# Side-chain swaps in a minibinder against a DUF6916 protein

An exposed phenylalanine on a β-strand marks this site on the target, a DUF6916 domain-containing protein from Mesorhizobium. The binder is a helical protein of 81 residues.

Target sequence: MASVSDFEQGQTFTIEVGGKQIPLELSAVKPIAASPRLGGGFSLLFRGPRDIALPQATYLFTGTGGTHEIFIVPVAADATGRLYEAVFN

Starting binder: MRERVRREMDEAIDEFLEEIKGEVSGGDLKFLKELFNEVADEIVEEKGEEIENSPKAAAETVSKFKKRIRGLYQSFLLNRQ

Backbone model:
């Protein structure tokens, strides 16, 4: 079970897609107080490379603290990258 | 215009929560409502000037918001433990 303490803004994760290692930066961690979950729910915003469009899916995120299976949804793209979000409750 | 966009977002939130209320618990609905309201607040804060000055931008913001809350719901369901 993922905890909000497993995620720190500015942290970089990698995922592997088709043999490629793709970096995703955690650009925001937003706690949500109205949650039945112990410690509350939260949302994450990830920024990835602009030239790679990740479809909505579950990926294995590898960071310094270990691995997490996270379902992400594409949200937007700008000049600096593509944004994806995830919600945990 | 900003106020109209926010009201349209509120209406979209209420409509979607009604649509899914048979699929999730009351506690989940409360969580999702807070999440959706926070996302709407952030969008209006970030894009308020653009929304005030462009009816096209206002309509696009509402349309994109409706898609975004459906995506957030899917993430909620699939990351639920």
């Amino acid at each position: 079970m993922a905890s909000v303490s497993d995620f720190e803004q500015g942290q970089t994760f990698t995922i592997e897609v088709g043999g490629k290692q793709i970096p995703l930066e955690l650009s925001a961690v937003k706690p949500i107080a109205a949650s039945p979950r112990l410690g509350g729910g939260f949302s994450l915003l990830f920024r990835g490379p602009r030239d790679i469009a990740l479809p909505q899916a579950t990926y294995l995120f590898t960071g310094t603290g270990g691995t997490h299976e996270i379902f992400i949804v594409p949200v937007a793209a700008d000049a600096t990258g593509r944004l994806y979000e995830a919600v945990f409750n | 215009m900003r106020e109209r966009v926010r009201r349209e977002m509120d209406e979209a939130i209420d409509e979607f929560l009604e649509e899914i209320k048979g699929e999730v618990s009351g506690g989940d609905l409360k969580f999702l409502k807070e999440l959706f309201n926070e996302v709407a607040d952030e969008i209006v804060e970030e894009k308020g000037e653009e929304i005030e000055n462009s009816p096209k931008a206002a309509a696009e913001t509402v349309s994109k918001f409706k898609k975004r809350i459906r995506g957030l719901y899917q993430s909620f369901l699939l990351n639920r433990q």

Every structure and effect described here is computed, not measured. The binder's second helix lies along the target's Ile32 and the loop that follows, while its third helix crosses the target strands bearing Phe71 and Val87. Each round changes the best binder so far, called the reference, and is compared with it.

## Round 1

What comes of swapping glutamine 74 to valine and asparagine 79 to leucine?

Prediction: The pair is very harmful. In the reference, both third-helix residues rest against the target's Phe71, and Asn79 hydrogen-bonds to the target backbone at Phe71 and Val87. The variant cannot be placed reliably. Leucine's side chain cannot form those bonds, a likely cause, though either swap could contribute.

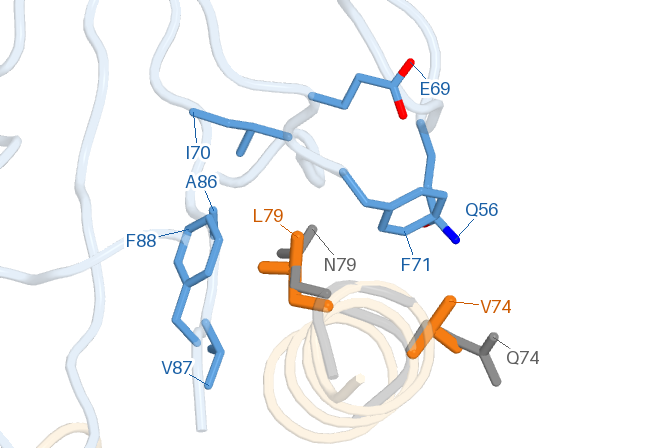
Glutamine 74 to valine and asparagine 79 to leucine, overlaid on the reference pose near target Phe71 and Val87, with old side chains gray, new ones orange and target residues blue. In every panel, a dashed line is a polar contact in that particular model; the discussion ignores those that don't recur across predictions.

## Round 2

How does glutamine 81 to tyrosine fare?

Prediction: Modelled binding is essentially unchanged. The binder's last residue leaves the target's Met1 and settles against its Ala2, Arg37 and Asn89. One set of peripheral contacts seems about as good as the other, and Gln81 stays.

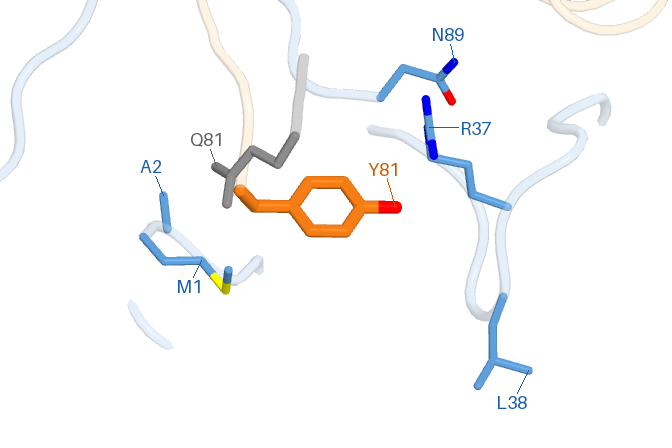
Glutamine 81 to tyrosine near target Met1, Ala2, Arg37 and Asn89, with the old binder overlaid on the new pose.

## Round 3

What does glutamate 38 to phenylalanine do?

Prediction: The modelled interface deteriorates. Glu38, on the binder's second helix, only grazes the target's Pro31 and Ile32. A bulky ring may fit this edge poorly, but the variant has no dependable pose to show why it suffers.

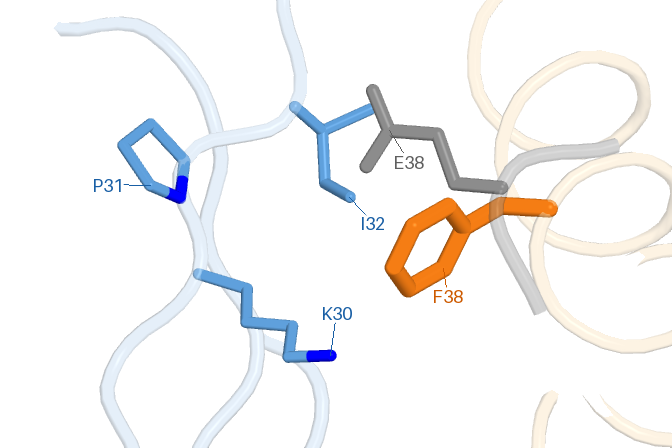
Glutamate 38 to phenylalanine beside target Lys30, Pro31 and Ile32.

## Round 4

What follows from swapping phenylalanine 76 to alanine?

Prediction: The swap is helpful, and Ala76 enters the reference. On the third helix, Phe76 touches the target's Val87 and Asn89, whereas alanine reaches only Val87. The binder's Ser75 gains packing against target Phe71, while its Glu34 loses packing against target Ala34. Removing the ring may let the helix sit more comfortably on the strands.

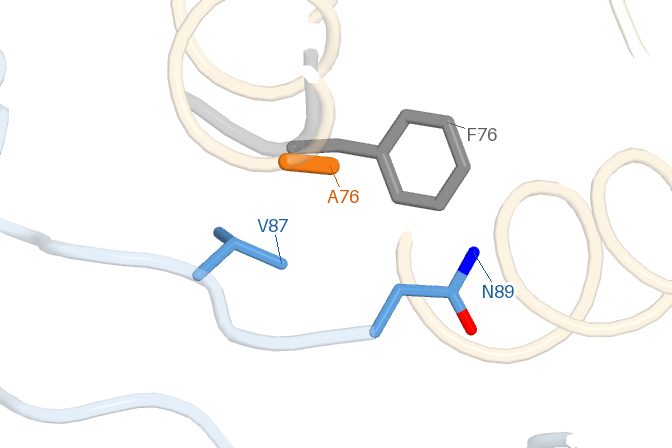
Phenylalanine 76 to alanine beside target Val87 and Asn89.

## Round 5

How about leucine 35 to glutamine with lysine 67 to arginine?

Prediction: Computed binding is sharply reduced. The binder's Leu35 nestles against the target's Ile32 and Val87, while its Lys67 has no lasting contact. The variant's placement is uncertain. A polar amide on that hydrophobic patch is the likelier cause, although neither swap is tested alone.

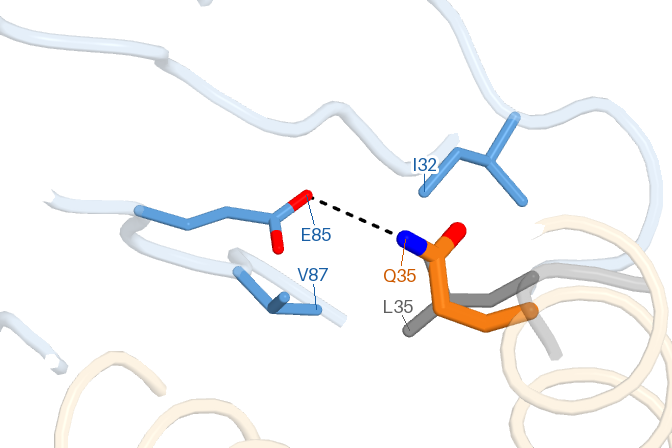
Leucine 35 to glutamine among target Ile32, Glu85 and Val87.

## Round 6

What is the effect of glutamate 42 to leucine plus glutamine 81 to glutamate?

Prediction: Together they are harmful. The binder's Glu42 forms a salt bridge with the target's Lys30, which uncharged leucine cannot keep. Position 81 only brushes the target before and after. The second helix also loses packing around target Ile32 and Ala34, while the third gains contacts with target Val73 and Pro74. The salt bridge may help hold the binder in register, but its share of the effect is unclear.

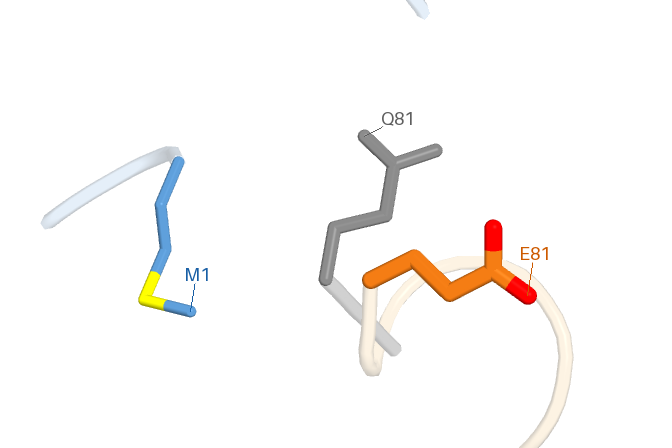
Glutamine 81 to glutamate near target Met1.

## Round 7

What happens on swapping leucine 78 to methionine?

Prediction: The modelled interface improves greatly, and Met78 is carried forward. Both side chains lie against the target's Phe71 from the third helix. Methionine is more flexible and its sulfur interacts well with aromatic rings, so it may fit better. The contacts alone do not explain the gain, and a few elsewhere are even lost.

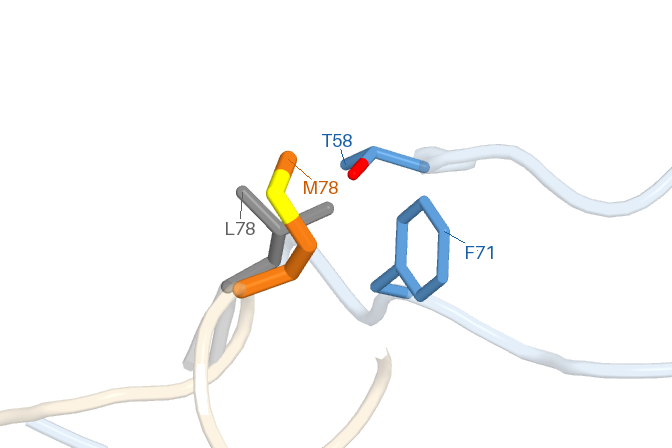
Leucine 78 to methionine beside target Thr58 and Phe71.

## Round 8

Where does phenylalanine 31 to asparagine lead?

Prediction: Expected binding is greatly reduced. From the second helix, Phe31 fills a pocket lined by the target's Ile32, Ala34, Ser35, Gly41, Val87 and Asn89. Asparagine meets only target Pro36, and the binder's neighbouring Asp28, Lys30 and Glu34 lose contacts too. The ring appears to anchor this stretch of helix in a way a small polar group cannot.

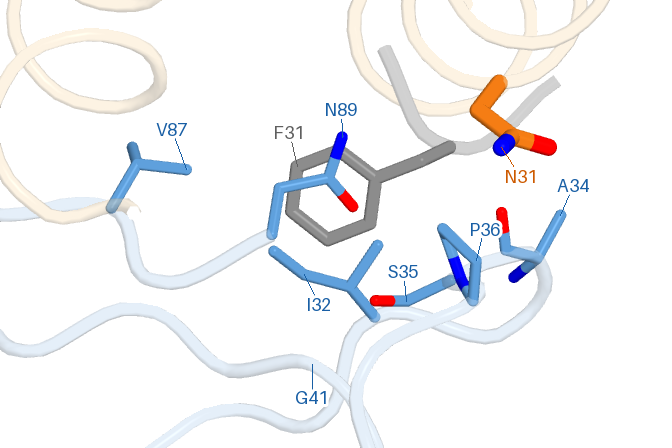
Phenylalanine 31 to asparagine among target Ile32, Ala34, Pro36, Val87 and Asn89.

## Round 9

What do glycine 27 to tryptophan and lysine 30 to leucine do together?

Prediction: The combination is harmful. The binder's Gly27 skims target Ala34, whereas tryptophan lies against the target loop at Ser35 and Pro36. At binder position 30, leucine gives up most of lysine's contact with Ala34. The added packing brings no net benefit, and the contacts do not settle which swap is responsible.

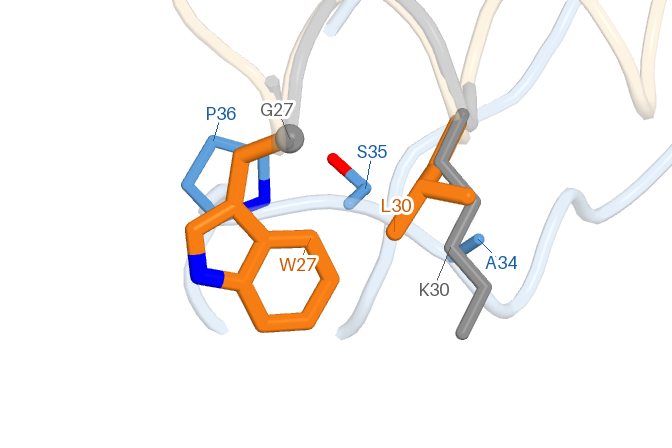
Glycine 27 to tryptophan and lysine 30 to leucine along target Ala34, Ser35 and Pro36.

## Round 10

How does the binder respond to valine 39 to threonine and arginine 80 to alanine?

Prediction: Modelled binding is improved, and both swaps join the reference. Position 39 loses a faint contact with the target's Glu85, and position 80 stays at the fringe near target Asn89. The binder's Glu34 regains a hydrogen bond to the backbone of target Ala34. Removing a positive charge near the target's Arg37 might help, but neither swap can be credited individually.

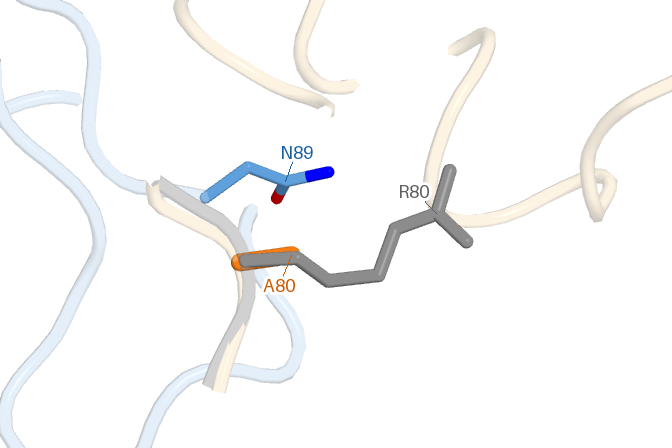
Arginine 80 to alanine near target Asn89.

## Round 11

What about lysine 30 to leucine with phenylalanine 31 to tyrosine?

Prediction: The modelled interface deteriorates severely. Binder position 30 is only marginally in touch with target Ala34 either way. Tyr31 keeps much of the pocket and hydrogen-bonds to the backbone of target Phe88, but loses phenylalanine's packing and backbone hydrogen bond with Ala34. Accommodating the hydroxyl may displace the ring, though leucine, also present in round 9, could share the blame.

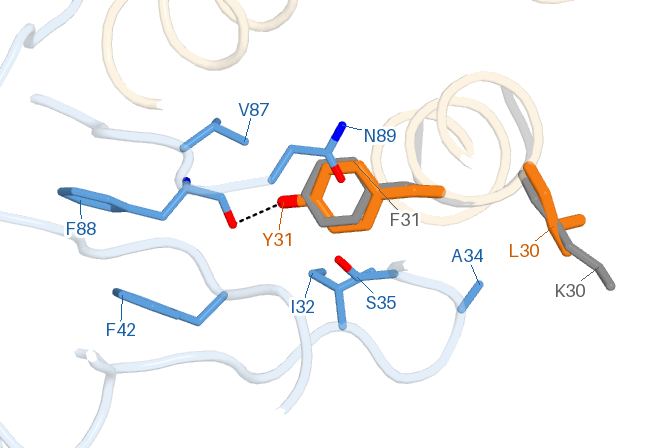
Lysine 30 to leucine and phenylalanine 31 to tyrosine near target Ile32, Ala34, Val87 and Phe88.

## Round 12

What does asparagine 79 to methionine bring?

Prediction: This swap is very harmful. Methionine lacks the amide with which the binder's Asn79 bonds to the target backbone at Phe71 and Val87, and no trustworthy pose emerges. As a single change, it supports the idea that losing those bonds matters in round 1.

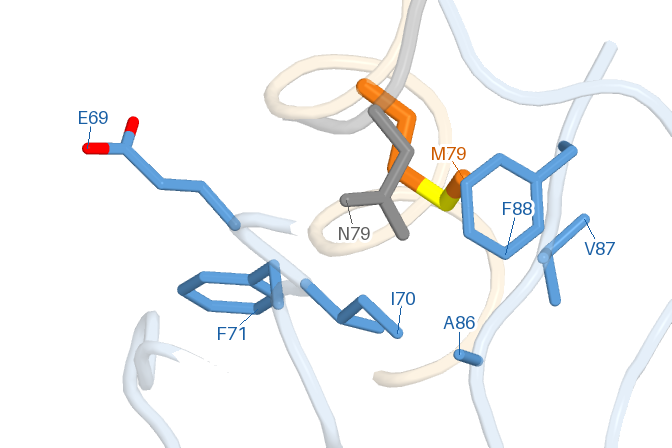
Asparagine 79 to methionine, overlaid on the reference pose near target Phe71, Val87 and Phe88.

## Round 13

How does arginine 68 to tryptophan compare?

Prediction: It is harmless but offers no gain, so Arg68 stays. Both third-helix side chains lean on the target's Val75, and tryptophan replaces the salt bridge to target Glu85 with a hydrogen bond. Bulk and a hydrogen-bond donor seem to suffice here, even without the charge.

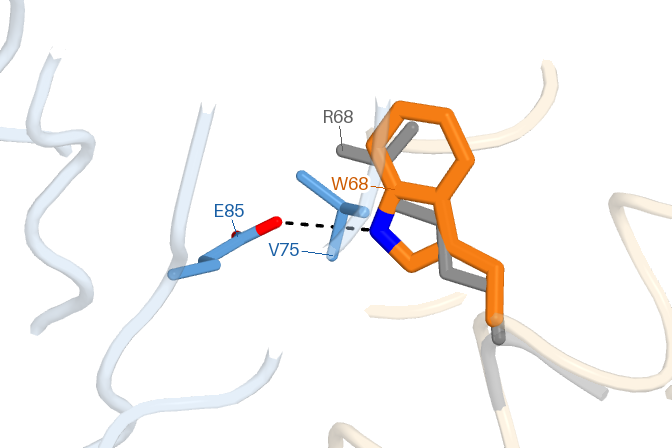
Arginine 68 to tryptophan beside target Val75 and Glu85.

## Round 14

What results from asparagine 79 to phenylalanine?

Prediction: Computed binding is steeply reduced. The variant finds no convincing position on the target. The ring is larger than asparagine's amide and cannot reproduce its bonds to the target backbone. Leucine, methionine and phenylalanine differ in shape but share that inability, which points to the hydrogen bonds as the requirement.

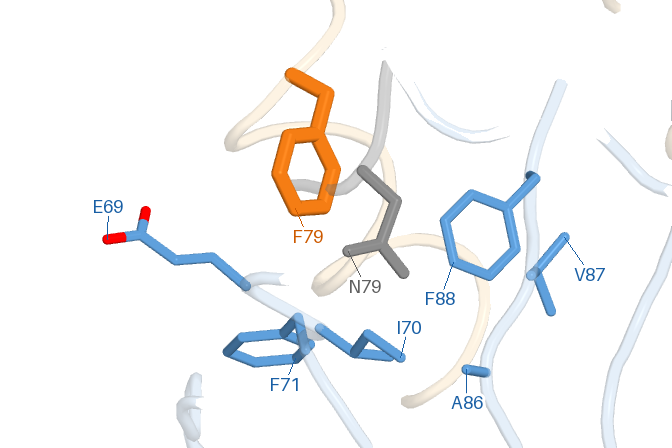
Asparagine 79 to phenylalanine, overlaid on the reference pose near target Phe71, Val87 and Phe88.

## Round 15

What happens with the binder's lysine 30 to arginine?

Prediction: Expected binding is about unchanged. Both long, positively charged side chains make only glancing contact with the target's Ala34, so the target probably has little to distinguish them by. The reference keeps lysine.

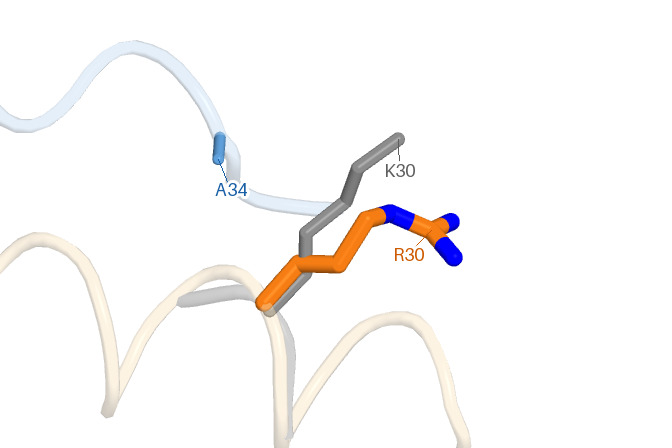
Lysine 30 to arginine near target Ala34.

## Round 16

How does glutamine 81 to isoleucine turn out?

Prediction: The modelled interface deteriorates. The binder's Gln81 now rests against the target's Met1 and Arg37, and isoleucine keeps only Met1. Tyrosine, tolerated in round 2, also reaches Arg37, so a longer side chain with a polar tip may suit this end of the chain.

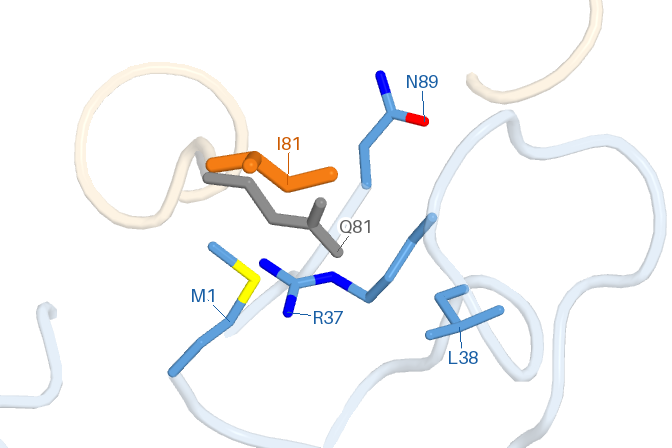
Glutamine 81 to isoleucine near target Met1, Arg37, Leu38 and Asn89.

## Which design ranks highest?

The reference from round 10 is the best, with a confidently modelled interface and predicted binding greatly improved over the start. It carries valine 39 to threonine, phenylalanine 76 to alanine, leucine 78 to methionine and arginine 80 to alanine.

Final binder: MRERVRREMDEAIDEFLEEIKGEVSGGDLKFLKELFNETADEIVEEKGEEIENSPKAAAETVSKFKKRIRGLYQSALMNAQ

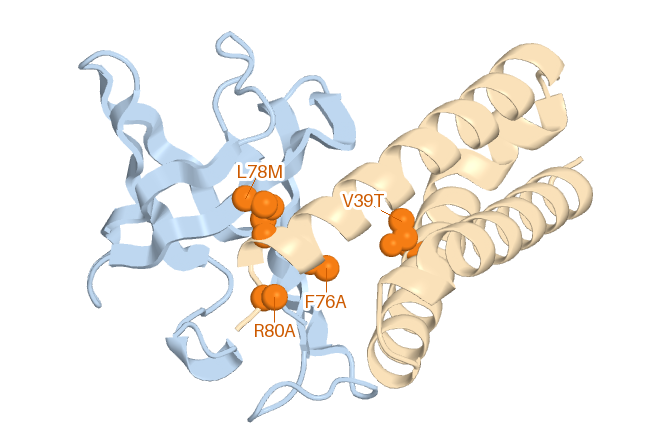
The final complex, with the target pale blue, the binder pale orange and side chains that differ from the start as orange spheres.

## What does this target want from a binder?

The predictions favor two anchors of different chemistry. One is phenylalanine at binder position 31, filling the pocket between the target's Ile32, Ala34 and Val87. The other is asparagine at 79, which joins the binder's Ser75 in hydrogen-bonding to the target backbone at Phe71 and Val87.

Around these, they favor methionine at 78 against the target's Phe71 and a small residue at 76 over its Val87. Paired swaps suggest, less firmly, keeping a hydrophobic residue at 35 and an acidic one at 42 opposite the target's Lys30, and adopting Thr39 with Ala80. There is some freedom elsewhere on the binder: arginine or tryptophan at 68, lysine or arginine at 30, and glutamine or tyrosine at 81.

The predictions weigh most heavily against hydrophobic replacements at 79 and a small polar residue at 31, where even tyrosine is suspect. They also disfavor phenylalanine at 38 and isoleucine at 81, so extra hydrophobic bulk at the rim is no dependable route to better predicted binding.